Editing a minibinder against a SWIM-type domain-containing protein

The target is a SWIM-type domain-containing protein from Eubacteriales.

Target sequence: MLRKLLGKVEAGRFGRALAGLQAGWQWEVRHRVFVARGVELRGKVKYSSKVYSVSISPKGASCSCDDFINRGVLCMHIAFVAMAELSHEAAERSAHRQVQEVRAGQ

Starting minibinder: GKSNSEKKFWDALIDIVIDVFAEAGKSKKDLATNLKMVVRIAKRKGIEISKETKERAKEKAIKAFGMSEEEAEEVLKA

Every structure and outcome here is a computed prediction, not a laboratory measurement.

Trial 1. The starting design, which is the first baseline, receives glutamine in place of Ile16 and serine in place of Arg44. Ile16, in the binder's first helix, rests on target Leu86 and Ser87, while Arg44, in the second, grazes target Gln22. According to the prediction, the pair makes the binder worse at holding the target. Gln16 hydrogen-bonds to target Arg3 and keeps Leu86 but leaves Ser87. The new bond may not repay the lost nonpolar contact, though the edits are not separated.

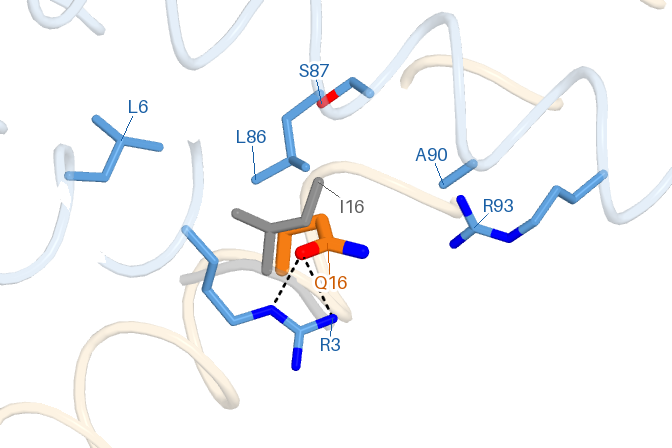
Glutamine in place of Ile16 near target Arg3, Leu86 and Ser87, with the old side chain gray, the new one orange and target residues blue. Only one of the repeated predictions is pictured each time, with dashes for its possible hydrogen bonds; the discussion ignores those that don't recur across predictions.

Trial 2. Glutamate goes in place of both Lys8 and Lys26. Binder Lys8 lies against target Ala91 and Ala95 and hydrogen-bonds to Gln98. Lys26, in a binder loop, hydrogen-bonds to the target backbone at Gly7 and Val9. The modelled association is strongly disfavored relative to the baseline. The binder shifts, leaving Glu8 brushing target Arg93 and Glu26 against target Ala11. Glutamate cannot donate hydrogen bonds as lysine does, a plausible cost at either site.

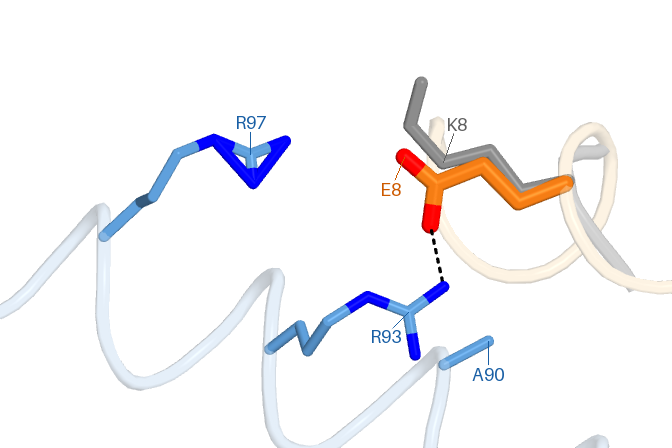
Glutamate in place of Lys8 near target Ala90, Arg93 and Arg97, with the old binder laid onto the new pose.

Trial 3. The second helix takes leucine in place of Ile41, which contacts target Leu18 and Gln22, and methionine in place of Arg44, which skims Gln22. The binder is predicted to bind much worse. Both positions keep their partners, but binder Asn34 loses its hydrogen bond to the target's Gly15 backbone, and binder Met37 leaves target Ala19. A change in side-chain shape may reseat the helix, though either edit could be responsible.

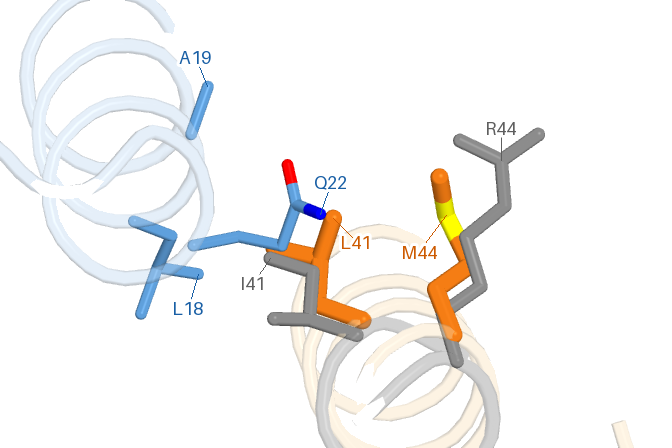
Leucine in place of Ile41 and methionine in place of Arg44, beside target Leu18, Ala19 and Gln22.

Trial 4. The edit is leucine in place of Ala24, a first-helix residue that sits against target Gly7. The design likely ranks far below the baseline as a binder. The prediction settles on no reliable arrangement, so new contacts cannot be read. Alanine facing glycine suggests that the helices approach very closely, probably leaving no room for leucine.

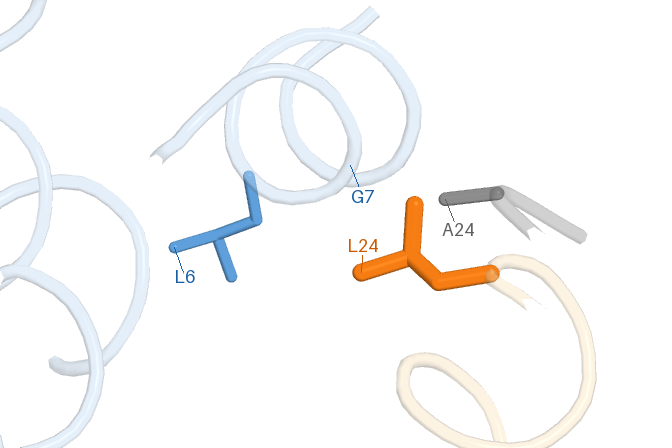
Leucine in place of Ala24, near target Leu6 and Gly7.

Trial 5. Aspartate goes in place of Phe9, whose ring reaches from the first helix to target Leu21, Ala84 and Ser87. The predicted effect on binding, judged against the baseline, is a reduction. Asp9 keeps only Ser87, and binder Ile16 and Met37 also give up contacts. A short, charged side chain is probably a poor filler for this largely nonpolar space between target helices.

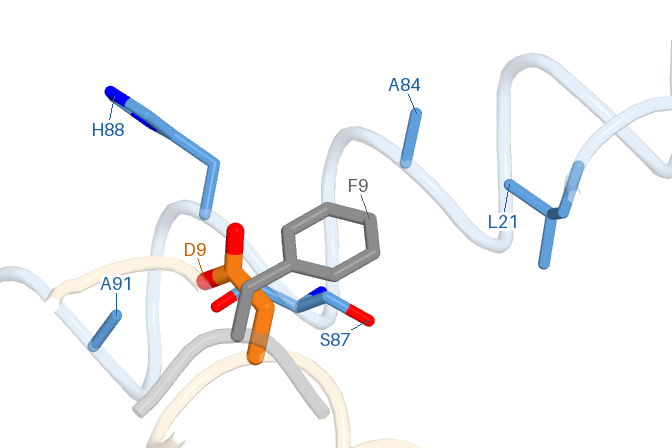
Aspartate in place of Phe9, among target Leu21, Ala84, Ser87 and His88.

Trial 6. The first helix takes valine in place of Leu13, which lightly touches target Leu18, Leu21, Met83 and Ser87. According to the prediction, this weakens the binder's hold. Val13 falls short of Met83, and binder Phe9 comes away from target Leu21 and Ala84. Leucine may support the neighboring ring, which would make it more valuable than its faint contacts suggest.

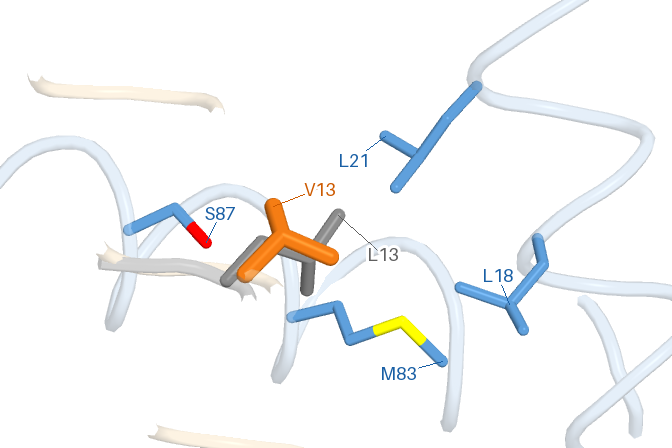
Valine in place of Leu13, with target Leu18, Leu21, Met83 and Ser87.

Trial 7. The edits are leucine in place of Asn4, which has no lasting target contact, and serine in place of Arg44, at the edge of target Gln22. The modelled association is favored over the baseline, and this design becomes the new baseline. Leu4 brushes target Gln98, Ser44 still grazes Gln22, and binder Lys8 gains a hydrogen bond to target Ser94. Leucine may steady the start of the helix, but neither edit is tested alone.

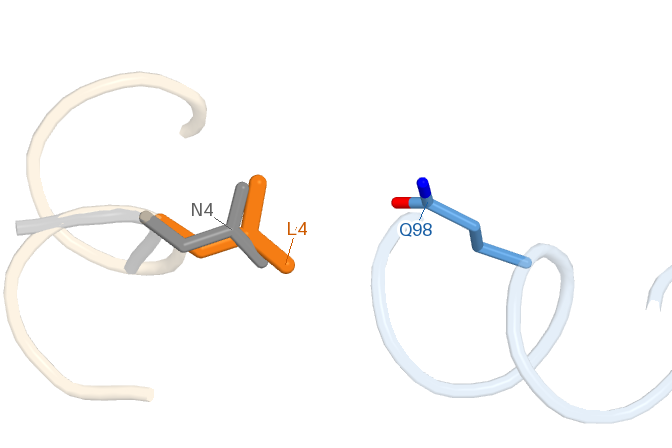
Leucine in place of Asn4, near target Gln98.

Trial 8. Proline goes in place of Ser5, which skims target Ala91, and tyrosine in place of Phe9, which here contacts target Leu21, Ala84, Ser87 and His88. The binder is predicted to bind much worse. Pro5 makes no steady contact, Tyr9 keeps only Ser87, and binder Lys8 loses its hydrogen bonds to target Ser94 and Gln98. Proline may distort the helix, the added hydroxyl may not fit the nonpolar site, or both.

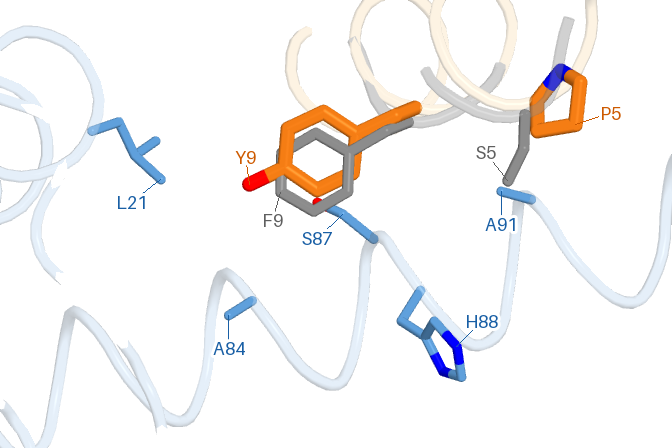
Proline in place of Ser5 and tyrosine in place of Phe9, with target Leu21, Ala84, Ser87, His88 and Ala91.

Trial 9. The binder takes arginine in place of Phe21, which leans on target Phe14, and tyrosine in place of Val38, which contacts target Leu18. It likely ranks far below the baseline as a binder. Arg21 stays against Phe14 and hydrogen-bonds to the target's Val9 backbone, but Tyr38 only grazes Leu18, and binder Lys26 loses its bond to target Gly7. Added charge and bulk may disrupt this nonpolar patch, even though binder Glu23 gains a salt bridge to target Arg3.

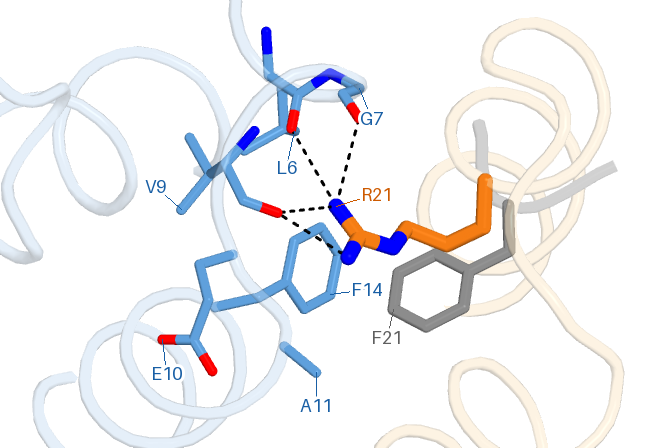
Arginine in place of Phe21, near target Gly7, Val9, Ala11 and Phe14.

Trial 10. The edit is valine in place of Ile41, which spans target Leu18 and Gln22. The computed effect on binding is a large reduction. Val41 keeps Gln22 but no longer reaches Leu18, and a new hydrogen bond from binder Lys45 to the target's Leu21 backbone does not compensate. Valine is just one carbon smaller, so together with trial 3 this suggests that the site depends on isoleucine's exact shape.

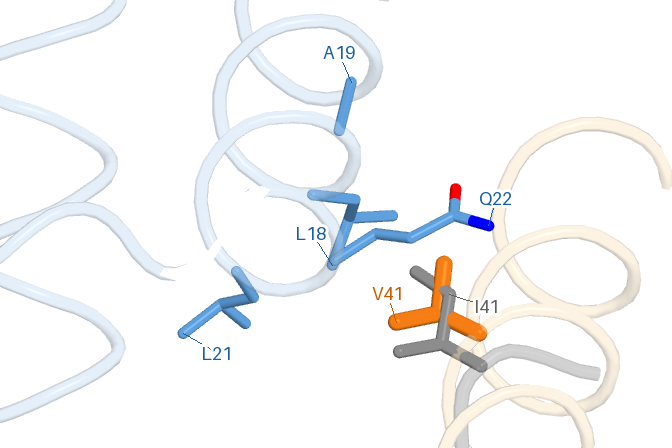
Valine in place of Ile41, with target Leu18, Leu21 and Gln22.

Trial 11. Lysine goes in place of Glu70, which lies in the binder's fourth helix without steady target contact. According to the prediction, the binder is no better or worse at holding the target, and the baseline stands. Lys70 also stays clear of the target, probably explaining why the charge reversal is tolerated. Binder Lys8 loses its hydrogen bond to target Gln98 at no evident cost.

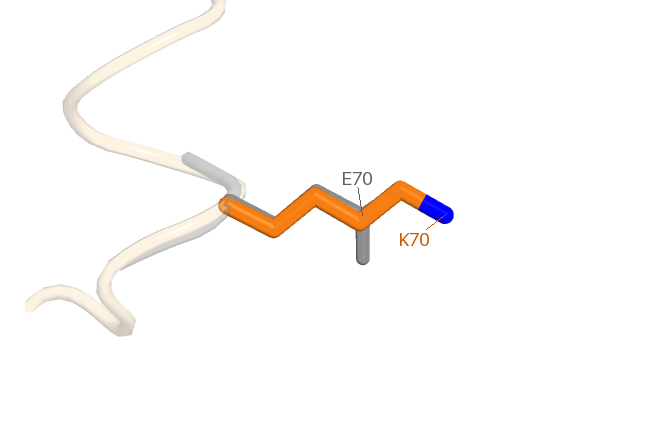
Lysine in place of Glu70, with no target residue close enough to be drawn.

Trial 12. The first helix takes leucine in place of Lys8, which lies along target Ala91, Ser94 and Ala95 and hydrogen-bonds to Ser94 and Gln98. The modelled association is favored over the baseline, so the edit is carried forward. Leu8 covers the same stretch without those bonds, while the binder backbone at Phe9 and Leu13 gains hydrogen bonds to target Ser87. This alanine-rich surface seems to reward nonpolar cover more than the bonds of a flexible lysine.

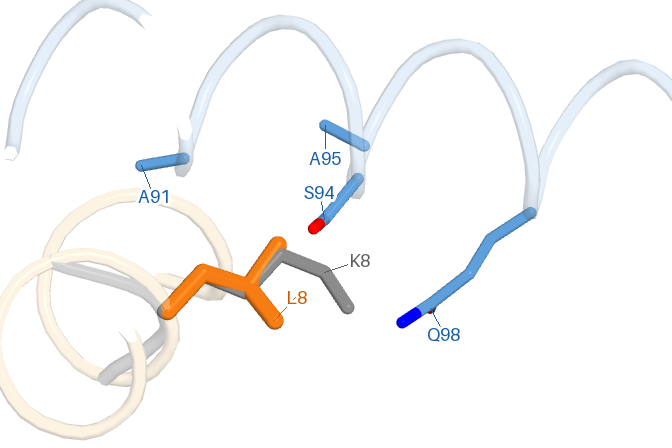
Leucine in place of Lys8, with target Ala91, Ser94, Ala95 and Gln98.

Trial 13. The edit is tyrosine in place of Trp10, a first-helix residue resting on target Leu21. The binder is predicted to bind about as before, and tryptophan stays. Tyr10 only brushes Leu21, and the binder's backbone bonds to target Ser87 disappear. Neither the larger ring nor those bonds appear essential.

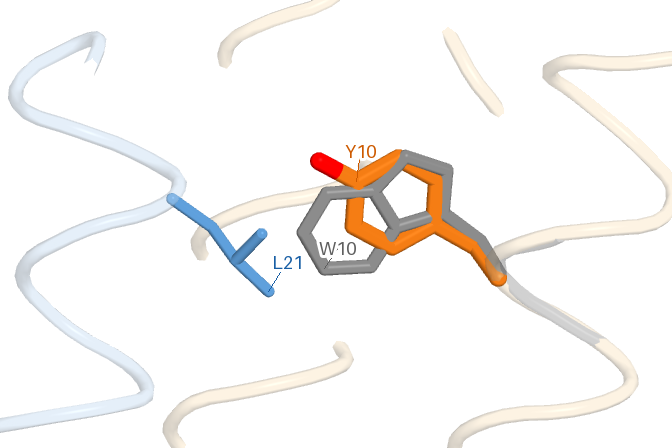
Tyrosine in place of Trp10, beside target Leu21.

Trial 14. Methionine goes in place of Ser5, which grazes target Ala91, and threonine in place of Val17, which contacts target Phe14. The design likely ranks above the baseline as a binder, and both edits are kept. Met5 lies across Ala91 and Glu92, and Thr17, similar to valine in shape, retains Phe14. Binder Ala12 and Phe21 gain contact with target Ser87 and Ala11, respectively, though the backbone bonds to Ser87 lapse. Methionine's longer reach is a plausible cause, but the edits share the credit.

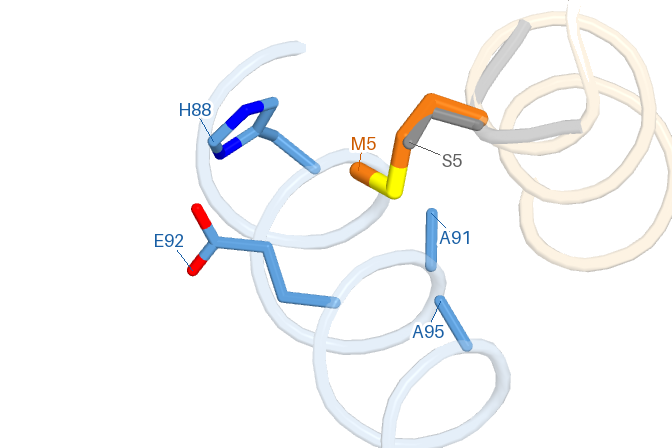
Methionine in place of Ser5, with target His88, Ala91, Glu92 and Ala95.

Trial 15. The binder takes glycine in place of Glu23, which has no steady target contact, and glutamine in place of Asn34, which touches target Phe14 and Leu18 and hydrogen-bonds to the Gly15 backbone. The predicted effect on binding is neutral, and neither edit is kept. Gly23 makes no lasting contact, while Gln34 keeps Phe14 and bonds to the target's Ala11 backbone instead. One backbone partner may simply substitute for another.

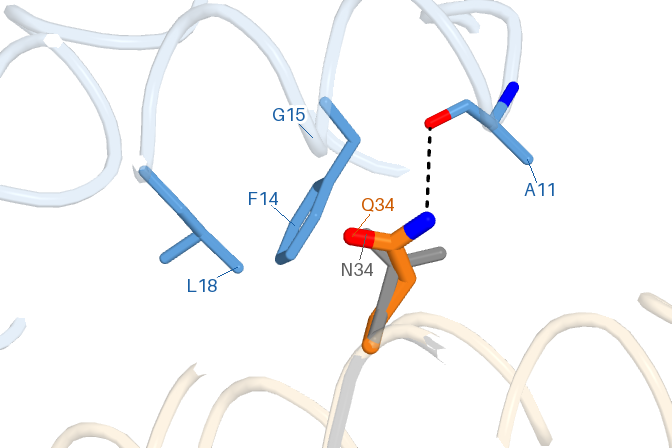
Glutamine in place of Asn34, with target Ala11, Phe14, Gly15 and Leu18.

Trial 16. Histidine goes in place of both Ile16, which rests on target Leu86 and Ser87, and Lys45, which skims target Leu21 and Gln22. According to the prediction, the binder holds the target less well. His16 keeps Leu86 but trades Ser87 for Ala90, while His45 stays as peripheral as lysine. As in trial 1, a more polar residue at binder position 16 leaves Ser87, hinting that isoleucine fits better, though again a second edit is present.

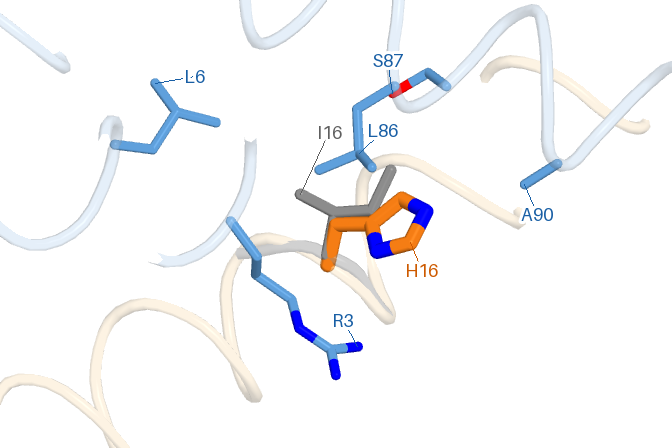
Histidine in place of Ile16, with target Arg3, Leu86, Ser87 and Ala90.

Trial 17. The second helix takes phenylalanine in place of Val38, which sits against target Leu18. The modelled association is disfavored relative to the baseline. Phe38 still meets Leu18, but binder Ala12, Leu13 and Asn34 come away from target Ser87, Leu18 and Phe14, respectively. The ring probably crowds its neighbors, a reading that also fits tyrosine here in trial 9.

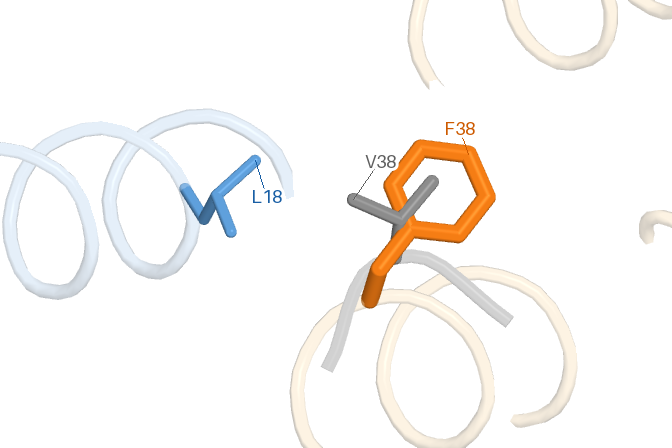
Phenylalanine in place of Val38, beside target Leu18.

Trial 18. The edits are tyrosine in place of Phe21, which contacts target Ala11 and Phe14, and lysine in place of Met37, which covers target Gly15 and Leu18. The binder is predicted to bind much the same, so the baseline holds. Tyr21 keeps Phe14, Lys37 keeps Leu18, and binder Asn34 moves its hydrogen bond from target Gly15 to Ala11. The retained ring and lysine's long hydrocarbon stem may preserve the contacts that matter.

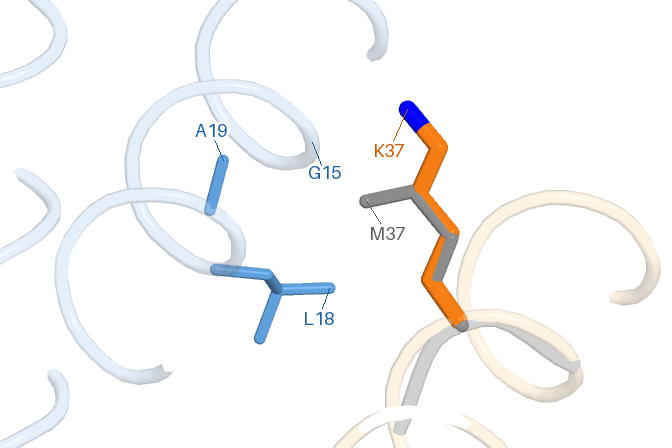
Lysine in place of Met37, with target Gly15, Leu18 and Ala19.

Trial 19. Glutamine goes in place of Ala12, which touches target Ser87, and asparagine in place of Ser44, which grazes target Gln22. The design likely ranks alongside the baseline as a binder and is not adopted. Gln12 reaches target Ala90 and Ala91 instead, and Asn44 remains marginal. Both positions seem to have room for a larger polar side chain.

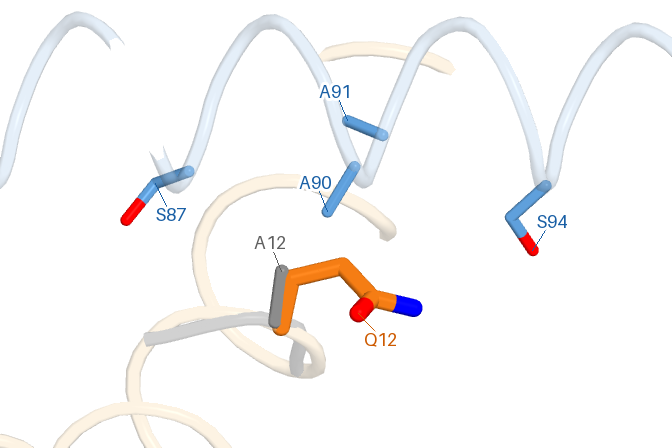
Glutamine in place of Ala12, with target Ser87, Ala90, Ala91 and Ser94.

The best design overall comes from trial 14. It differs from the start by Leu4, Met5, Leu8, Thr17 and Ser44, is predicted to bind far better, and has a confidently modelled interface.

Final sequence: GKSLMEKLFWDALIDITIDVFAEAGKSKKDLATNLKMVVRIAKSKGIEISKETKERAKEKAIKAFGMSEEEAEEVLKA

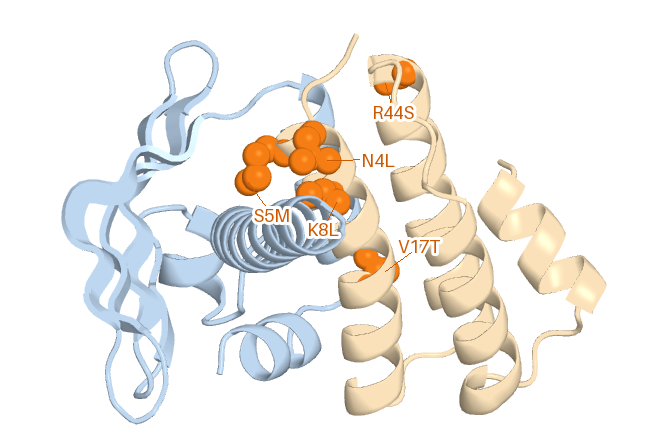
The whole final complex, with the target pale blue, the binder pale orange and the side chains that differ from the start as orange spheres.

For this target, the predictions favor a largely nonpolar face built from the binder's first two helices. Along target Ala91 to Ala95, they favor leucine at binder position 8, with less direct support for methionine at 5. Binder Phe9, backed by Leu13, suits the space by target Leu21 and Ala84, and binder Ile16 appears to suit target Leu86 and Ser87. Target Phe14 pairs well with an aromatic ring at binder position 21, while target Leu18 is best served by compact valine at 38 and isoleucine at 41. Binder position 24 should stay small opposite target Gly7.

The best design also retains polar links from binder Asp19 to target Arg3 and from binder Lys26 and Asn34 to the target backbone, though none is tested alone. Binder positions 10, 12, 23, 34, 37, 44 and 70 tolerate some change. The predictions argue against charge at binder position 9, shorter side chains at 13 and 41, bulk at 24 and 38, and giving up a close nonpolar fit for an extra hydrogen bond.